User: A lysine on one of the target's helices faces two aspartates of a nanobody at once, one from its first binding loop and one from its third. The target is an Activator of Hsp90 ATPase homologue 1/2-like C-terminal domain-containing protein from Rheinheimera, perhaps one domain of it. I want to know which changes in the nanobody suit this surface.
Target sequence: MPHQTILLEVSHCFEFDAGIVFDCWLDEHRAGRWMFATPTGKLQQIDIDARVGGRYKMIEHRNGVDVLHTGEYHLIDRPQQLLFSFSTESDSPEPDLVRILITPMPFGCELTLRHQMSAQWQPHQQKIVEGWTNVLVGLSAELNRSGGANSLD
Starting nanobody: QVQLQESGGGLVQAGGSLRLSCAAAGRTVSDYDMGWFRQAPGKEREFVGTMLAGYDVAFYADSVKGRFIISRDNAKNTVYLQMNSLKPEDTAVYYCAADDGQFFPPPDEIYWGQGTQVTVSS

A model of the two together, with the target as the first chain:
């Protein structure tokens, strides 16, 4: 029986070109400063194989517990679309799907994140929207810090 | 593991202001998503607002937007709820809450304060 799913959507505007914003999602050397890291956690493993069919794995150690973030890239259409599966369990038979859509704007771009998940998470939708918003605000902070450069200096 | 203590409640006339404080011990407030909730007699506890860990991102219930402001003072390890333009329907016990900022899956544990009474008279 197929699981019922829900779709959450979060949008955020950046003062950087779409390509710069897109590349941050696939930049193994930058991801630890903005993606999936909370103030109490530390990313202890960051592996990104940035190709269709490649996998990513990010492990955050938080409050004595390791939190896994892993999945497979299904579509990499620079600079406008990224689609990947997403799970916090290594053996999930039906991982979530996350889609990143980036639309150019006159002075930057707008990123829309769509997260398809099990309907069991319906009561927690607000918390999840807040969390993704915080991740995207963190990306803005990382870009402002680095001046938009996509290489680590 | 974090202990939370609210203060600053009291009686205030409609249109007035109050500032609630939520002092934390055991852990640093900036490491947590810090929320405010309220419960009026005979009603379910309702969300008022939250300030997320890491960045100064805040969310508010529609009923309080533009009137209530959450702020954080890291030196005092305290989160505040500034309540302006108070209305009789804001009368409730106000609770501070903290979680570790995990959003997916949502956190299993939420740490609650004991609550502080706010009464708004007409």

Model: That lysine is Lys127 of the target, and the aspartates are the binder's Asp33 (CDR1) and Asp99 (CDR3). Numbers run straight along each chain, not by an antibody scheme. Nothing here has been measured: the structures and the binding outcomes are all computed. The starting nanobody is the first reference, and a step replaces it only if its binding is predicted to be better.

User: Start in CDR2, where Phe59 of the binder packs on the target's Glu130 and Thr133. Would the F59W variant bind better or worse than the reference?

Model: Better than the reference, by prediction, so F59W is carried forward. Trp59 keeps both contacts, adds Val137 and hydrogen-bonds to Asn134. Nearby, the binder's Tyr55 gains a hydrogen bond to the backbone of Arg33, while Asp33 loses its salt bridge with Lys127. A likely reason is that tryptophan offers a larger aromatic surface than phenylalanine, plus a polar group that can hydrogen-bond.

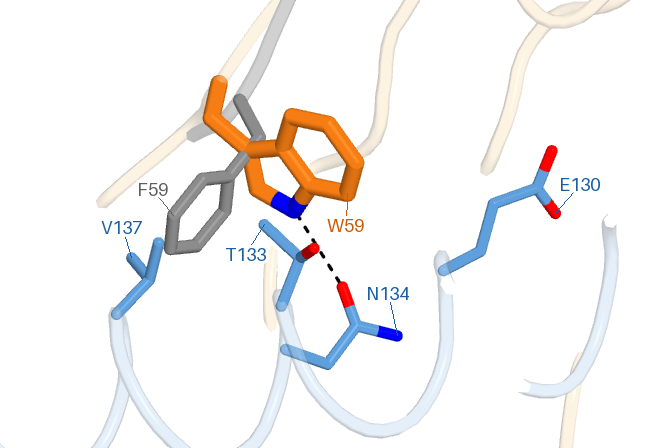
F59W with target residues Glu130, Thr133, Asn134 and Val137; the old side chain is gray, the new one orange and the target's residues blue. Dashes in these pictures mark polar contacts in a single prediction; the text follows the consensus of the predictions, so the two can differ.

User: Next, Ala53, also in CDR2, which rests against the target's Pro39. Give me a call on A53E: keep, cut or indifferent?

Model: Cut; binding is predicted to worsen by a wide margin. The model finds no trustworthy placement for the variant, so there are no new contacts to compare. Glutamate is longer than alanine and charged, and Pro39 offers that charge no partner, which may be why it fits poorly.

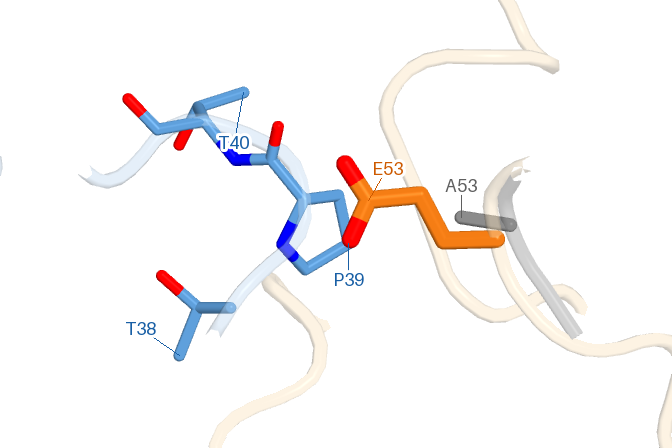
A53E beside target residues Thr38, Pro39 and Thr40.

User: Now two mutations in one step, Y55T in CDR2 and F104Y in CDR3. Would the pair help or hurt the interaction with the target?

Model: Hurt, and severely, according to the predictions. In the reference, Tyr55 packs on Gly138 and Ala141 and its side chain hydrogen-bonds to the backbone of Arg33. Phe104 sits among Phe86, His115, Met117, Trp121 and Ile128. The double variant gives no reliable pose. Threonine lacks tyrosine's ring, which probably costs packing, but this step can't divide the blame between the two mutations.

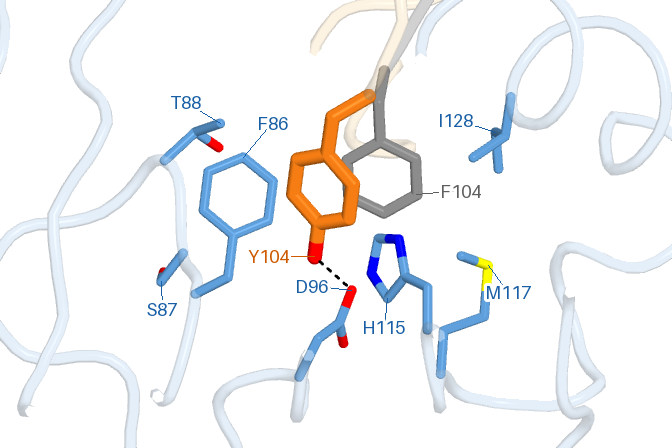
F104Y, one of this step's two mutations, with target residues Phe86, His115, Met117 and Ile128 among those drawn.

User: Gln102 in CDR3 lies against the target's Arg62. What would you expect Q102F to do to the strength of binding, if anything?

Model: Probably weaken it, by a large margin. This variant does have a pose to read. Phe102 leaves Arg62 for His69, and its neighbor Phe103 picks up Phe36. In exchange, Pro105 loses Thr88, and Asp108 loses its salt bridge with Lys127. That lost charge pair is a plausible reason for the drop, since the new ring gains only one contact of its own.

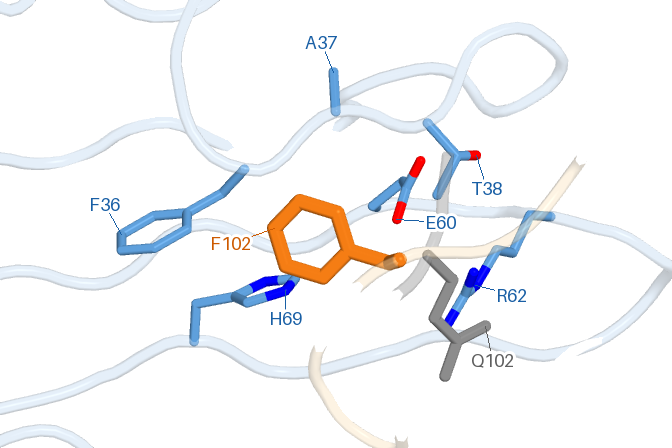
Q102F with target residues Phe36, Arg62 and His69 among those drawn.

User: One position earlier, Gly101 makes only slight contact with the target's Thr38 and Pro39. Would the G101D variant bind better or worse than the reference?

Model: Worse than the reference, and predicted to be far worse. No dependable pose comes out for Asp101. Contacts this slight can't account for so large an effect. Perhaps the spot has little room for a side chain, as glycine has none, but that is a guess.

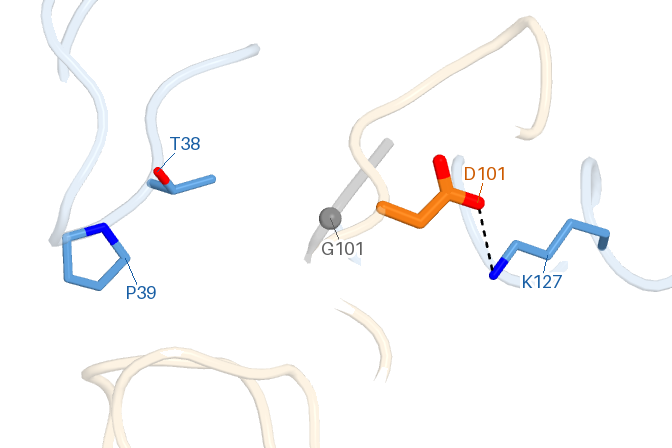
G101D with target residues Thr38, Pro39 and Lys127.

User: Take G101Y together with G54S, in CDR2. Gly54 has no lasting contact with the target. Keep, cut or indifferent?

Model: Cut; the predicted loss of binding is large. Again the model can't place the variant with any certainty. Both mutations put a side chain where there was none, and tyrosine's is much the bulkier, so crowding near Thr38 and Pro39 is possible. The contacts don't settle it, and neither mutation was tried alone in this step.

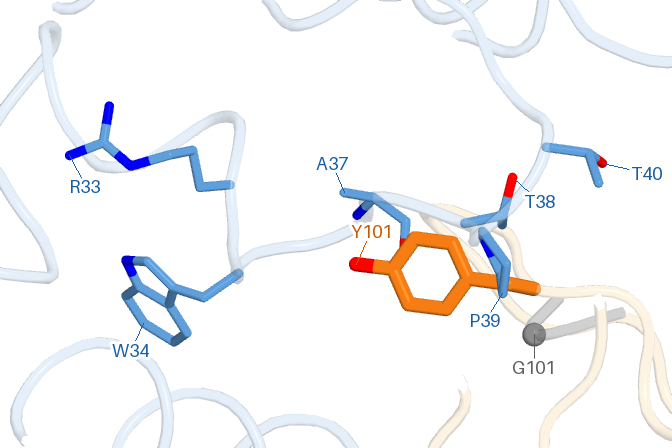
G101Y, one of this step's two mutations, with target residues Thr38, Pro39 and Thr40 among those drawn.

User: Leu52 in CDR2 packs on the target's Asn134 and Val137, and Gln102 still lies on Arg62. Would L52Y with Q102R help or hurt?

Model: Hurt, with a large predicted loss. The variant's pose is too uncertain to yield contacts. Arg102 would bring a positive charge up to Arg62, which is also positive, so repulsion is a reasonable suspicion. L52Y changes at the same time, though, and its share is unknown.

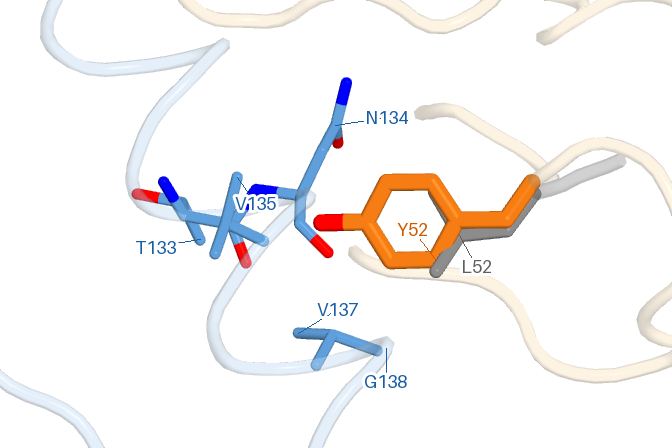
L52Y, one of this step's two mutations, with target residues Thr133, Asn134 and Val137 among those drawn.

User: Further along CDR3, Pro106 packs on the target's Trp121, His124 and Ile128. What would you expect P106V to do to binding?

Model: Probably weaken it a great deal. In the modelled complex, Val106 keeps no steady contact with the target, and Phe104 loses Met117 as well. Valine is nonpolar too, so polarity is an unlikely culprit; the lost packing is the better explanation.

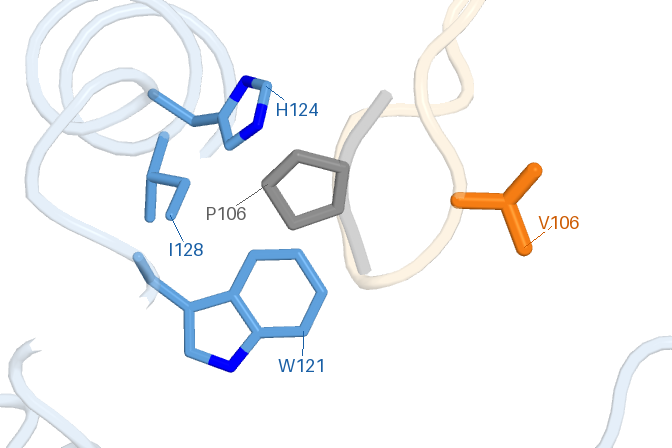
P106V with target residues Trp121, His124 and Ile128.

User: Val57, in CDR2, only grazes the target's Val137 and Ala141. Would V57M bind better or worse than the reference?

Model: Worse than the reference, and by a lot, on the predictions. The model offers no firm position for Met57. Both side chains are nonpolar, and the old contacts are too light to explain the size of the loss. Methionine's extra length may be hard to accommodate.

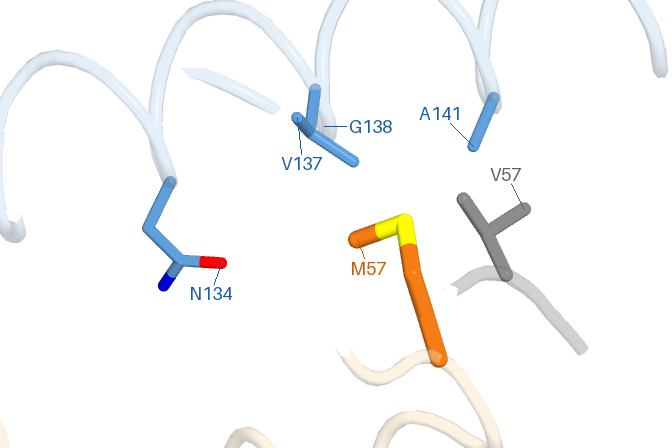
V57M with target residues Asn134, Val137, Gly138 and Ala141.

User: Asp33 in CDR1 now has only light contact with the target's Pro39 and Asn134. Give me a call on D33E combined with G101D.

Model: Cut; binding is predicted to fall sharply, and no pose can be relied on. G101D alone already had a large predicted cost, so it may be enough to explain this result. D33E keeps the negative charge on a longer side chain, and its own effect stays hidden.

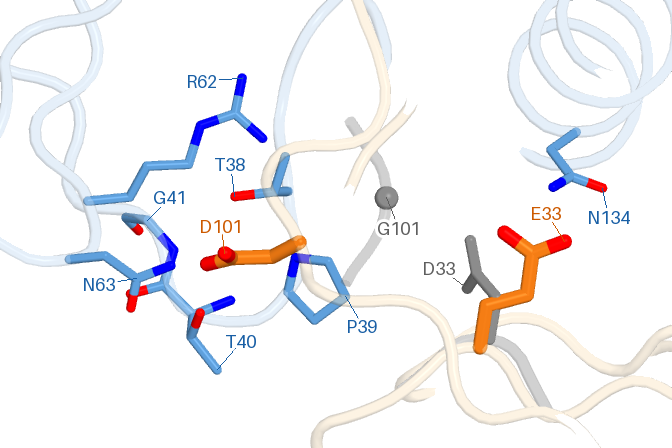
D33E and G101D with target residues Thr38, Pro39, Arg62 and Asn134 among those drawn.

User: Thr50 in CDR2 touches the target's Asn134 lightly. Would T50Y with P106E help or hurt?

Model: Hurt, and heavily, the predictions say. Neither new side chain can be placed with confidence. Glu106 would set a charge where proline packs on Trp121 and Ile128, a mostly nonpolar setting, and that probably suits it badly. T50Y swaps a small side chain for a big one, and its part can't be separated out.

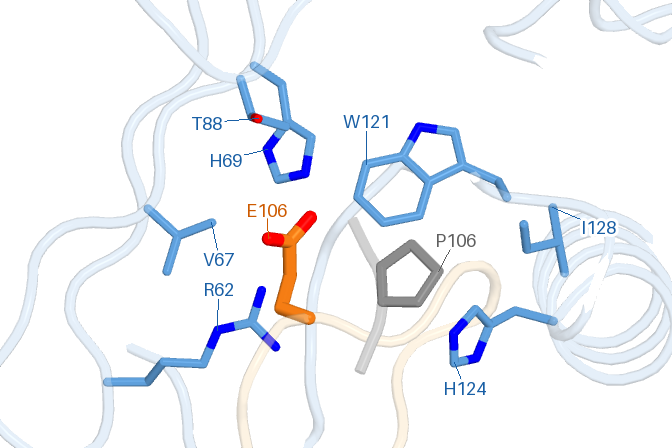
P106E, one of this step's two mutations, with target residues Trp121, His124 and Ile128 among those drawn.

User: Back to CDR1, where Asp31 packs on the target's Thr40. What would you expect D31I and D33Y together to do to binding?

Model: Probably weaken it, again by a large margin. The variant has no clear pose. Two negative charges disappear, which could matter on a surface carrying Lys127 and Arg62. Still, neither aspartate forms a salt bridge in the current reference, so its contacts don't really explain the result.

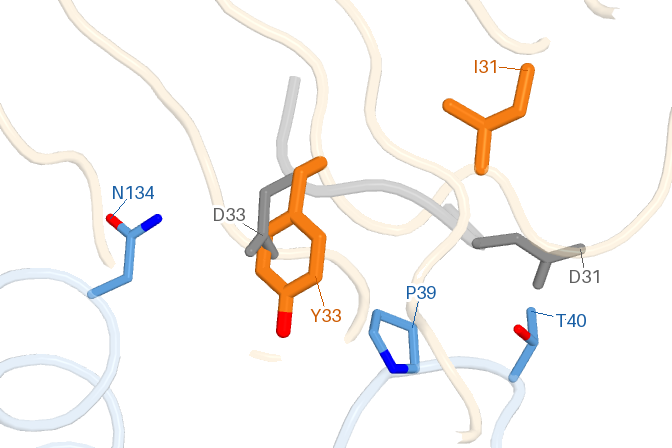
D31I and D33Y with target residues Pro39, Thr40 and Asn134.

User: Now P106G with D108Q, both in CDR3. Asp108 has a salt bridge with the target's Lys127. Better or worse than the reference?

Model: Worse than the reference, with a large predicted gap. The model can't settle the variant on the target. Glutamine is neutral, so it can't replace the salt bridge to Lys127, and glycine has no side chain to cover Trp121. Either loss could contribute; the step doesn't say how much.

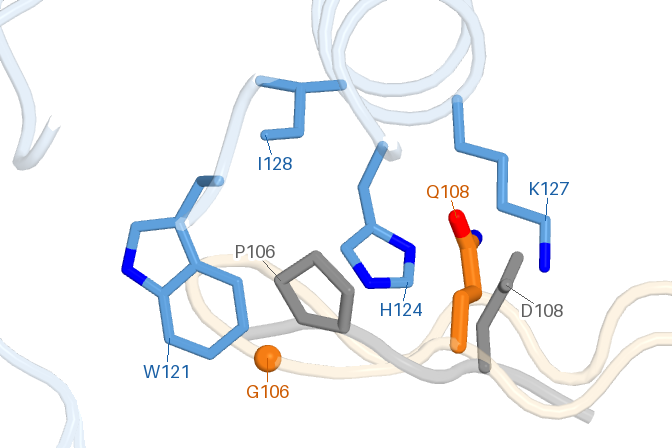
P106G and D108Q with target residues Trp121, His124, Lys127 and Ile128.

User: Then T50L with F104G. Keep, cut or indifferent?

Model: Cut; a large loss of binding is predicted, without a usable pose. Glycine removes the whole ring that Phe104 lays among Phe86, His115, Met117, Trp121 and Ile128, which likely costs packing. T50L, beside Asn134, changes too, so the loss can't be pinned on F104G alone.

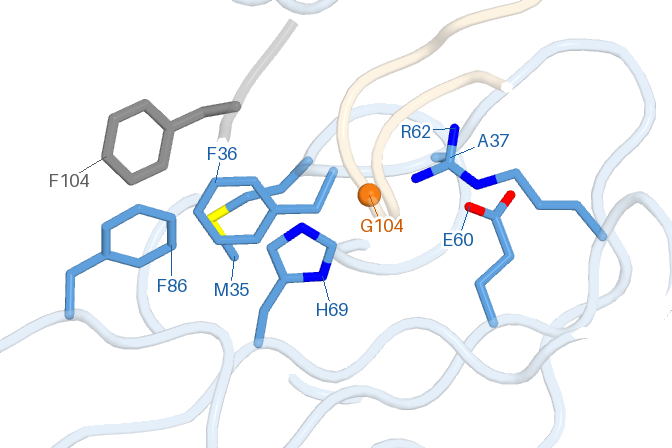
F104G, one of this step's two mutations, with target residues Phe36, Arg62, His69 and Phe86 among those drawn.

User: Return to Tyr55, this time by itself. Would Y55N help or hurt?

Model: Hurt, and the predicted damage is large. No credible pose emerges. Asparagine is polar but smaller and has no ring, so it probably can't both pack on Gly138 and Ala141 and reach the backbone of Arg33 as tyrosine does. Here the loss belongs to position 55 alone.

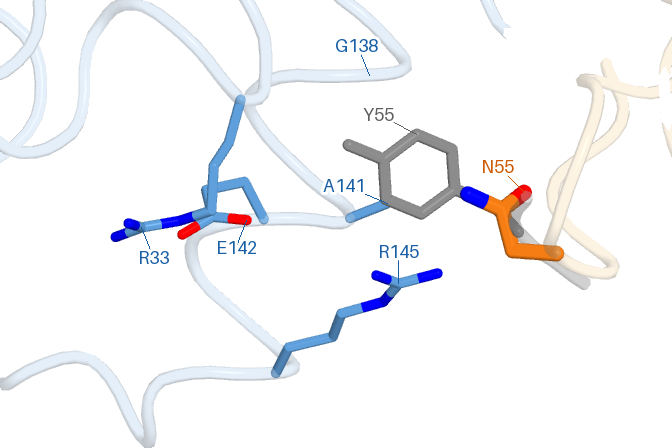
Y55N with target residues Arg33, Gly138, Ala141 and Glu142 among those drawn.

User: Consider Q102W and F104Q together in CDR3. What would you expect them to do to the strength of binding?

Model: Probably strengthen it, so both join F59W in the reference. Trp102 keeps Arg62 and adds Thr38, Val67, His69 and Thr88. Gln104 keeps only Phe86 from the old phenylalanine's contacts. Around them, Phe103 gains Lys127, Pro105 trades Thr88 for Ile128, and Pro107 gains His124, while Pro106 keeps Trp121 but loses His124 and Ile128. Tryptophan's broad aromatic surface is the likeliest source of the gain, though the pair was only tried together.

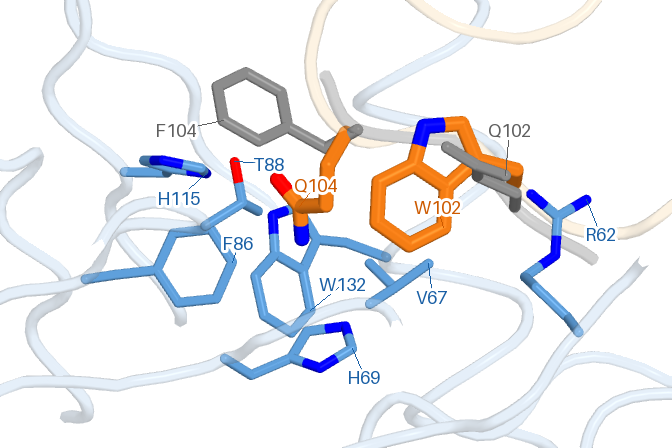
Q102W and F104Q with target residues Arg62, Val67, His69, Phe86 and Thr88 among those drawn.

User: Which design stands as the overall best, and what does this target want from a binder?

Model: The best is the starting nanobody with F59W, Q102W and F104Q, predicted to bind far better than the start.
Final nanobody: QVQLQESGGGLVQAGGSLRLSCAAAGRTVSDYDMGWFRQAPGKEREFVGTMLAGYDVAWYADSVKGRFIISRDNAKNTVYLQMNSLKPEDTAVYYCAADDGWFQPPPDEIYWGQGTQVTVSS

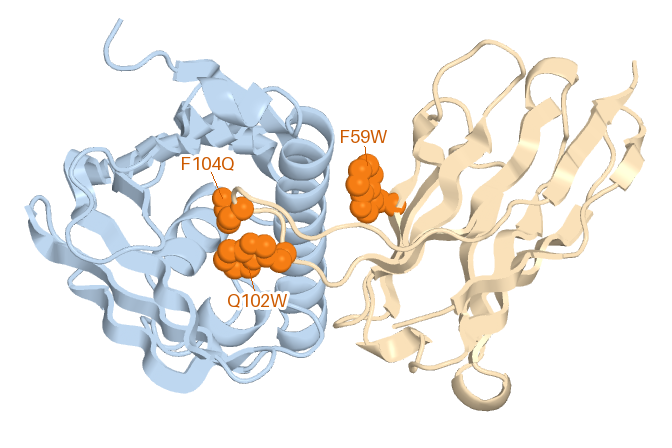
The whole final complex, with the target pale blue, the binder pale orange and the side chains that differ from the start shown as orange spheres.

User: And the lessons, position by position?

Model: In CDR2, the predictions favor a large aromatic at 59, with tryptophan ahead of phenylalanine, and tyrosine at 55, where asparagine alone fails. They also favor keeping the small Ala53 over glutamate and Val57 over methionine.

In CDR3, tryptophan looks best at 102, but it was seen only alongside F104Q. Being aromatic isn't enough there, since phenylalanine does much worse. Proline is favored at 106: valine alone is costly, and glutamate and glycine fail in pairs. Gly101 is best left bare, as aspartate alone is costly. Position 104 remains open: glutamine works beside Trp102, while tyrosine and glycine were tried only in failing pairs.

The target's positive charges call for acids. In the final model, Asp99 pairs with Lys127, and Asp100 and Asp108 pair with Arg62. Asp99 and Asp100 were never varied, and Asp108 changed only together with Pro106, so keeping them is a sensible inference, not a tested rule. The same caution covers positions 31, 33, 50, 52 and 54, which changed only in pairs.

What to avoid, then, is a charge against Pro39 or Trp121, a side chain at 101, and trimming the tyrosine at 55.